The target is a DUF5667 domain-containing protein from candidate-phyla bacteria, or possibly one domain of it.

Target sequence: MDQSALSAKKKVEKEVLEVIIKNLNSGTLSVEMARAAAKLTLAEVERIEKHEETVADFYKNLSGKYPVFNILYTKIKGEIAASRELSAHRLALAAIDSGKIDEAHKIASEAIVQTADETTSTK

The site is helical. Target residues V16, L17, I20, I21, L24, V31, A34, A38 and L42 supply its hydrophobic surface, while K9, K10, E13, K14, N25, R35, K39 and T41 supply the polar and charged groups. The binder was a nanobody, numbered here sequentially along the chain rather than by an antibody scheme.

Starting sequence: DVQLVESGGGLVQPGGSLRLSCVASGFYLEFFGVGWVRQAPGKGLEWVSDINILGDTAYADSVKGRFAISRDNAKNTLYLQMNRLKPEDTAVYYCARHSLFFPSTDLDEIDIAGQGTQVTVSS

Nothing here was measured; all structures and binding effects are computational predictions.

The first trial was F31->L. The starting design had no reliable placement on the target, so the old residue had no contacts to read. Predicted affinity was compromised. The variant could not be placed either, which left the loss unexplained.

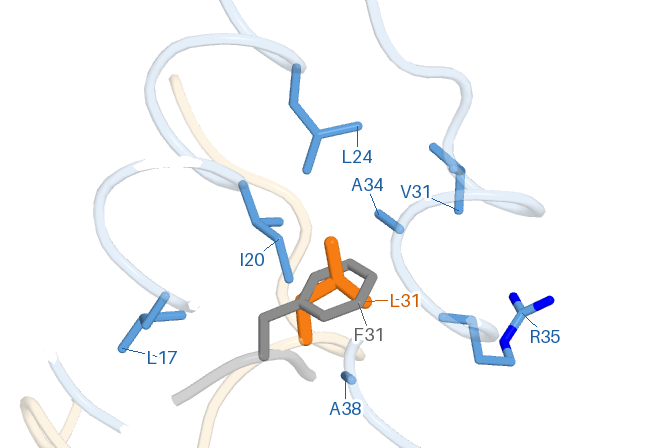
F31->L near target I20, L24, A34 and R35, with the old side chain gray, the new one orange and target residues blue. Each close-up shows one of several predicted models, with close polar atoms joined by dashes; some don't hold up in repeat predictions, and the text doesn't count them.

F32->K replaced the neighboring phenylalanine, whose partners were likewise unknown. Checked in silico, it looked like a downgrade. No trustworthy pose emerged, though a charge may be a poor substitute for a ring against so hydrophobic a site.

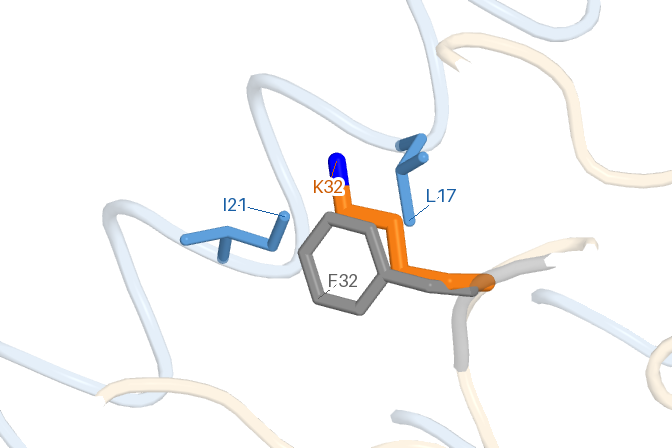
F32->K beside target L17 and I21.

F101->G removed a CDR3 side chain, again with no assignable contacts. Compared with the starting design, it produced looser predicted binding. The placement stayed uncertain, so I could not separate loss of the ring from added loop flexibility.

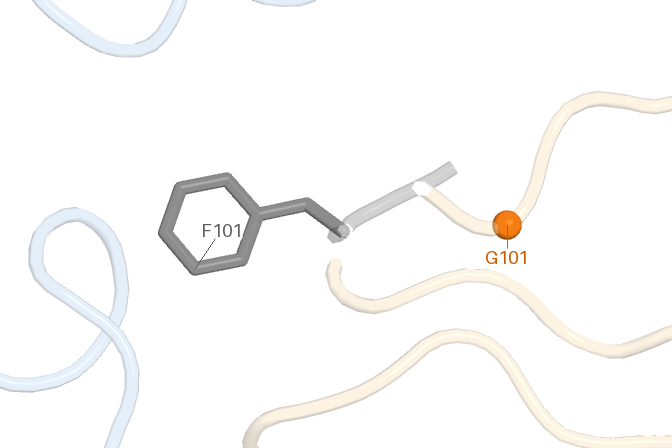
F101->G, with the earlier binder laid onto the variant's pose and no target residue close enough to draw.

F102->S put a small polar residue in place of the next phenylalanine, whose contacts were also undefined. Predicted engagement of the target intensified, and this became the best design so far. The complex now had a credible pose, with binder S102 hydrogen bonding to target E13 through both backbone and side chain. A hydroxyl probably suited the surroundings of that glutamate better than a bulky ring.

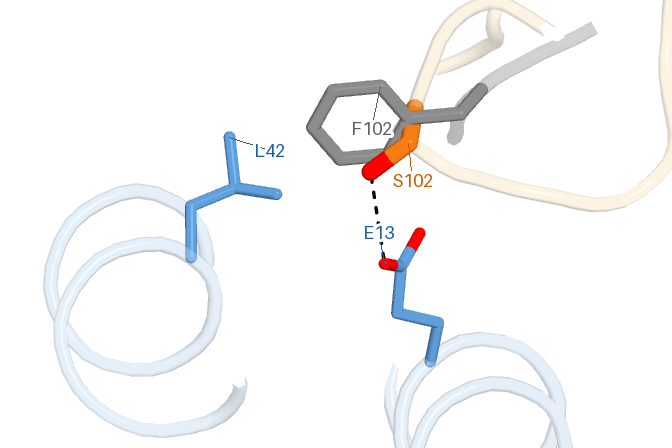
F102->S beside target E13 and L42.

With S102 carried forward, F31->H changed a ring that lay against target I20, L24, A34, R35 and A38. Predicted affinity was severely compromised, and the binder no longer settled into a dependable pose. Histidine is aromatic but polar, and since leucine had also fallen short, this patch seemed to need both the shape and the hydrophobicity of phenylalanine.

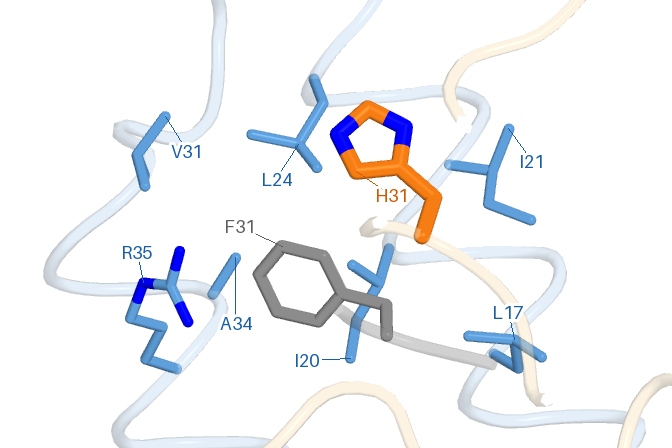
F31->H among target I20, L24, A34 and R35.

L100->G deleted a side chain that rested on target K10 and K14. In silico it looked like a wash, and leucine was kept. The glycine only grazed target E13 and L17, and binder I53 lost its contact with target R35. Packing against those flexible lysines apparently contributed little.

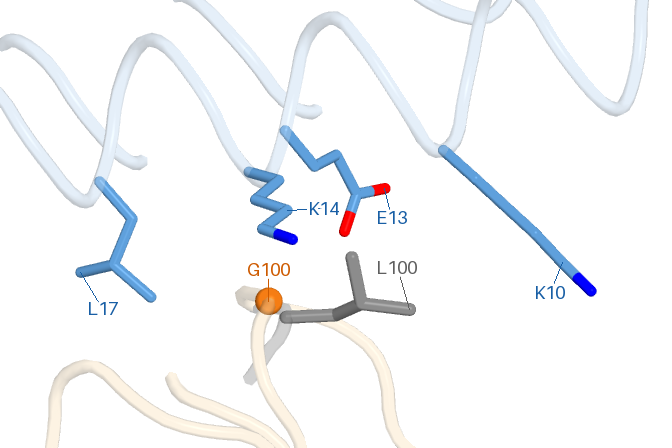
L100->G near target K10, E13, K14 and L17.

F101->V shortened a residue that packed against target E13, V16, L17, I20, A38, T41 and L42 and made a backbone hydrogen bond to E13. Against the best design so far, it produced far looser predicted binding. No reliable pose remained, presumably because valine could not span the surface the ring had covered.

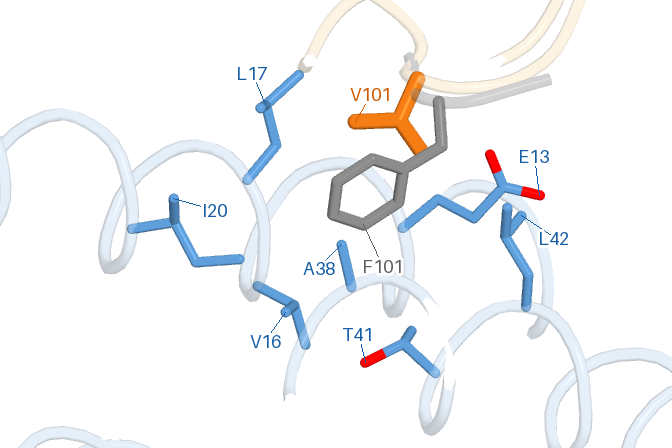
F101->V laid onto the earlier design's pose, among target E13, V16, L17, I20, A38, T41 and L42.

I53->T altered a CDR2 residue that leaned on target R35. Modelled engagement waned sharply, and the placement became uncertain. Threonine keeps the branching but is smaller and more polar, so nonpolar bulk may matter here, though the old contact hardly explained so large a loss.

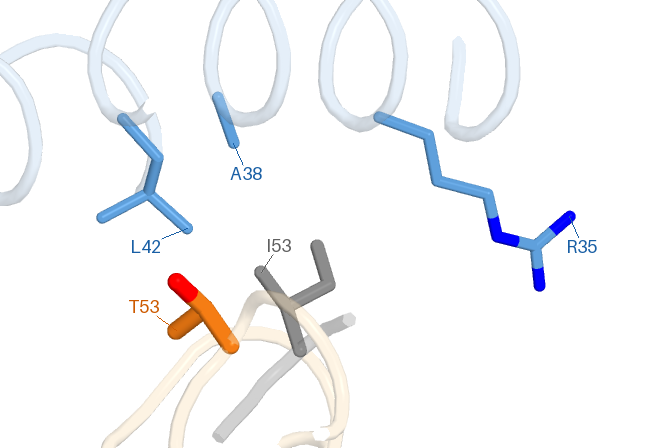
I53->T laid onto the earlier design's pose, near target R35, A38 and L42.

E109->V removed a carboxylate that formed a salt bridge with target K10. Predicted affinity was compromised. Valine found no lasting partner, binder L100 came off target K14, and binder F101 came off target I20. The charge pair had probably helped hold CDR3 in position.

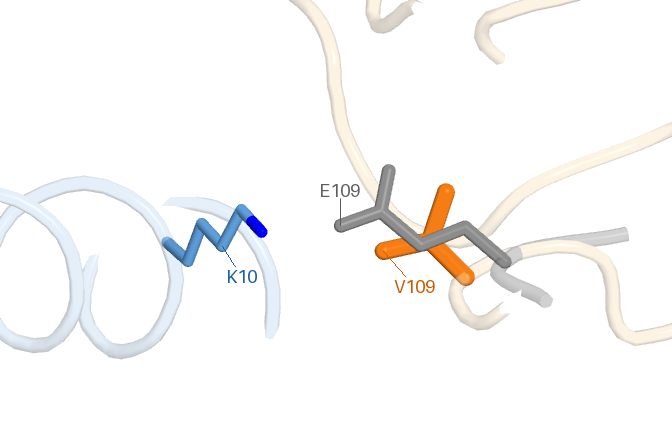
E109->V beside target K10.

S102->D replaced the serine that hydrogen bonded to target E13. In silico it looked like an upgrade, and it was carried forward. Aspartate kept the backbone bond, gave up the side-chain one and packed against target L42, while binder I53 moved from target R35 to A38 and L42. An acid beside a glutamate is not an obvious fit, but the altered packing, and perhaps the nearby target K9, may have outweighed the repulsion.

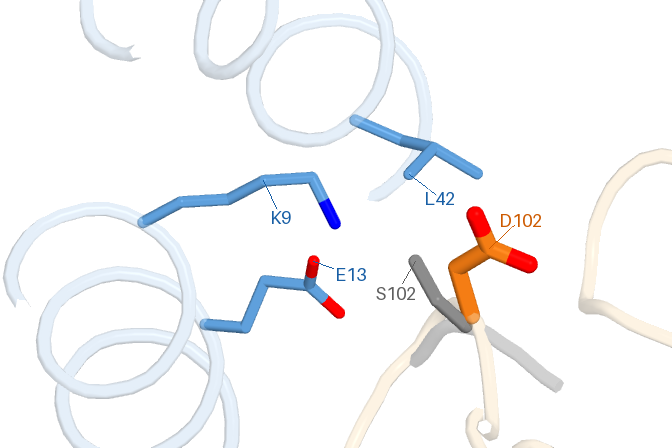
S102->D near target K9, E13 and L42.

F101->E put a charge where the ring still reached from target V16, L17 and I20 across to A38, T41 and L42. Compared with the best design so far, it produced much looser predicted binding. The variant had no convincing pose, as one might expect from the cost of burying a carboxylate among those residues.

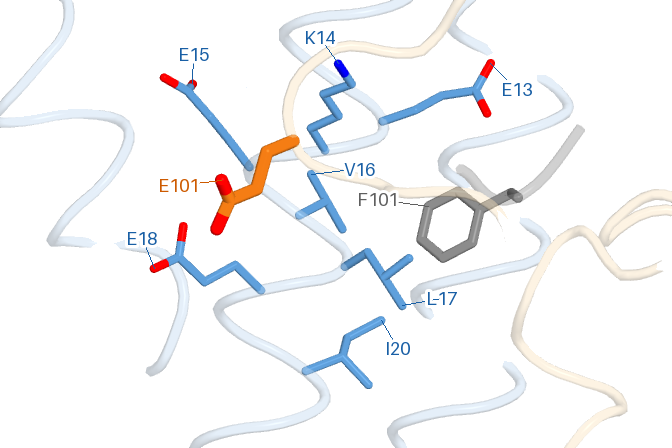
F101->E laid onto the earlier design's pose, near target E13, V16, L17 and I20.

L29->F enlarged a CDR1 residue that had no consistent contact with the target. Predicted engagement intensified greatly, and F29 joined D102 in the best design so far. The phenylalanine made no consistent contact either, but its neighbor Y28 gained packing on target I21. Binder I53 lost target A38, and binder D102 left target L42 and sat close to the like charge of target E13. These shifts did not account for the size of the gain; my guess is that the ring braced CDR1 from within.

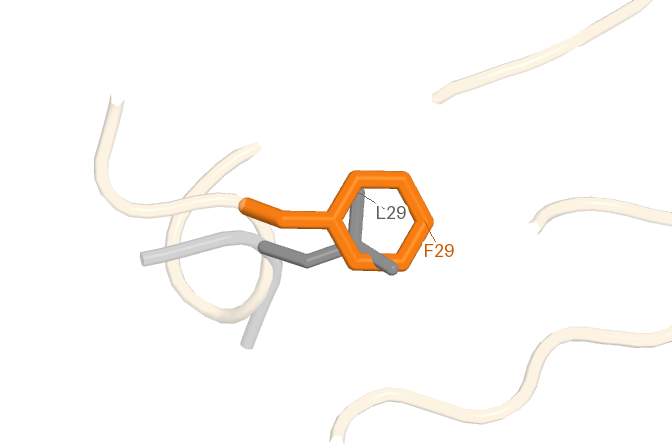
L29->F, with no target residue close enough to draw.

T105->E changed a residue that both hydrogen bonded to and packed against target K10. Predicted affinity was essentially unaltered, so threonine stayed. The glutamate had no stable partner, but binder D106 and E109 formed salt bridges with target K10, and binder L100 touched target E13. Those gains may have offset the loss.

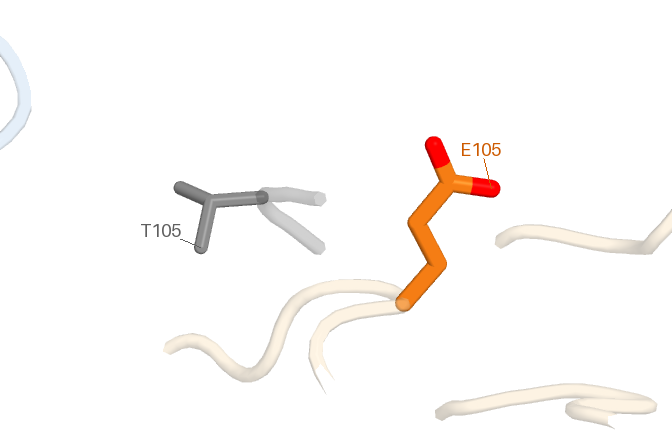
T105->E, with the earlier binder laid onto the variant's pose and no target residue within drawing range.

F31->W enlarged the ring that sat on target I20, L24, A34 and R35. Checked in silico, it looked like a major downgrade. The pose became unreliable, suggesting that an indole was too large. Smaller, more polar and larger replacements had now all fared worse than phenylalanine.

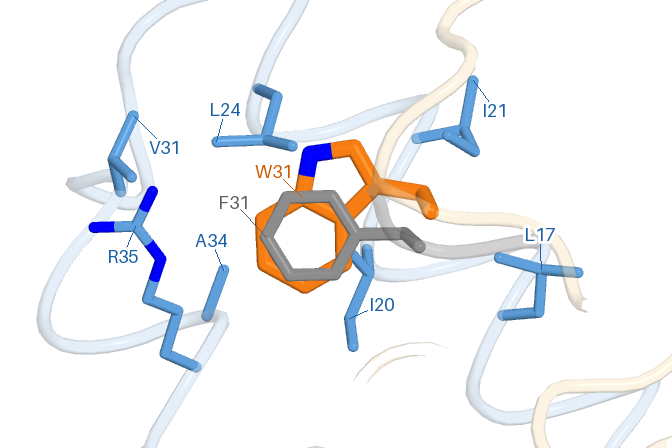
F31->W among target I20, L24, A34 and R35.

T105->R tried a positive charge in place of the threonine bound to target K10. Compared with the best design so far, it produced roughly equivalent predicted binding and was not kept. Arginine made no persistent contact, while binder D106 paired with target K10 and binder D102 regained target L42. Either charge was probably tolerated because neither side chain stayed in the interface.

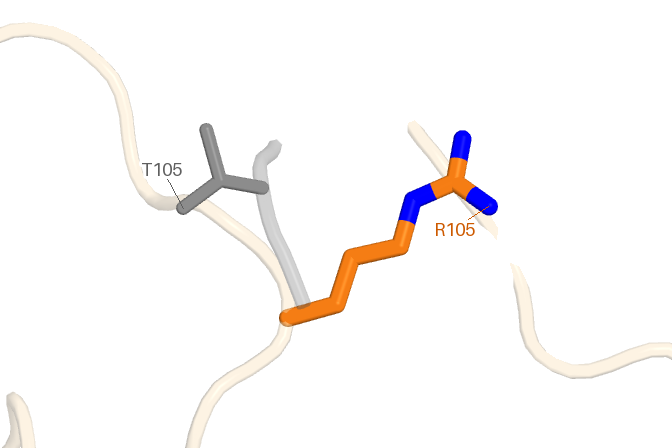
T105->R, with the earlier binder laid onto the variant's pose and no target residue near enough to show.

L100->P replaced the leucine that now rested only on target K10. Computed engagement waned steeply. Proline packed against target L17 and binder F31 picked up target A38, but binder F101 and D102 both lost their backbone hydrogen bonds to target E13. Since glycine had been tolerated, the likely cause was proline's constraint on the backbone rather than the missing leucine.

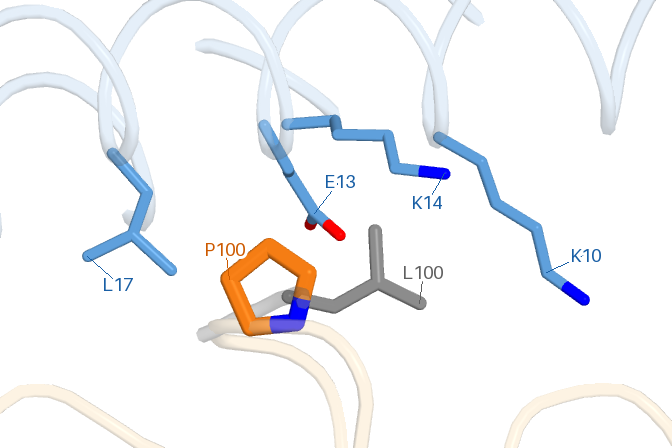
L100->P near target K10, E13, K14 and L17.

F101->L put an aliphatic side chain in place of the ring that contacted target E13, V16, L17, I20, A38, T41 and L42. Predicted affinity was compromised. Leucine kept target L17, A38, T41 and L42 but lost V16, I20 and E13, including the backbone bond. Binder L100 gained target E13 and binder D106 paired with target K10, evidently without making up the difference. Leucine seemed to fill only part of the ring's space.

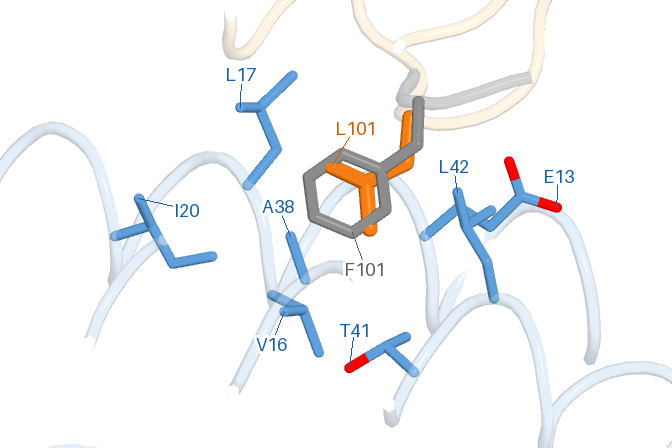
F101->L among target E13, V16, L17, I20, A38, T41 and L42.

The best design overall was L29->F/F102->D relative to the start, with a confidently modelled interface and far better predicted binding.

Final sequence: DVQLVESGGGLVQPGGSLRLSCVASGFYFEFFGVGWVRQAPGKGLEWVSDINILGDTAYADSVKGRFAISRDNAKNTLYLQMNRLKPEDTAVYYCARHSLFDPSTDLDEIDIAGQGTQVTVSS

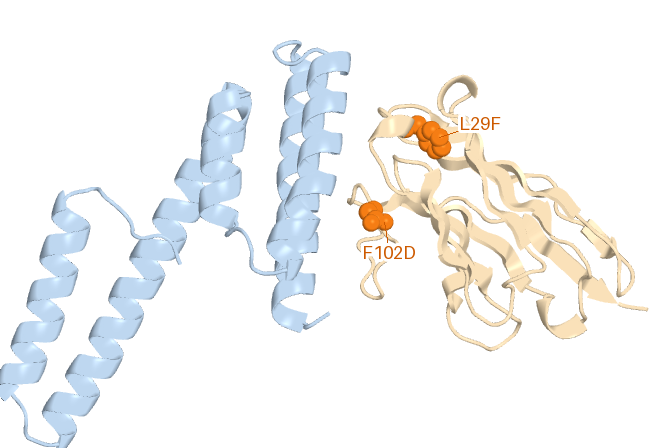
The final complex, with the target pale blue, the binder pale orange and the side chains of L29->F/F102->D as orange spheres.

The predictions favor a binder anchored by phenylalanine at 101, across target V16, L17, I20, A38, T41 and L42, and at 31, against target I20, L24, A34 and R35. Every replacement tried at either position weakened predicted binding. Around these anchors they favor hydrophobic residues, with binder F32 on target L17 and I21 and binder I53 on target L42. Binder Y28 and L54 added packing and binder E30 paired with target R35, though none of these was varied.

In CDR3, the predictions favor a backbone able to hydrogen bond to target E13 from positions 101 and 102, and a small polar residue at 102, best of those tried being aspartate, which also made a backbone bond to target K9 in the final model. They also favor an acid at 109, which paired with target K10 earlier and K14 in the end. In CDR1, phenylalanine is preferred to leucine at 29 despite making no steady contact. Binder position 105 tolerated either charge and 100 tolerated glycine. The changes to avoid are proline at 100, a bulky ring at 102, loss of the charge at 109, polar residues at 32 or 53, and any resizing or added polarity at the two anchors.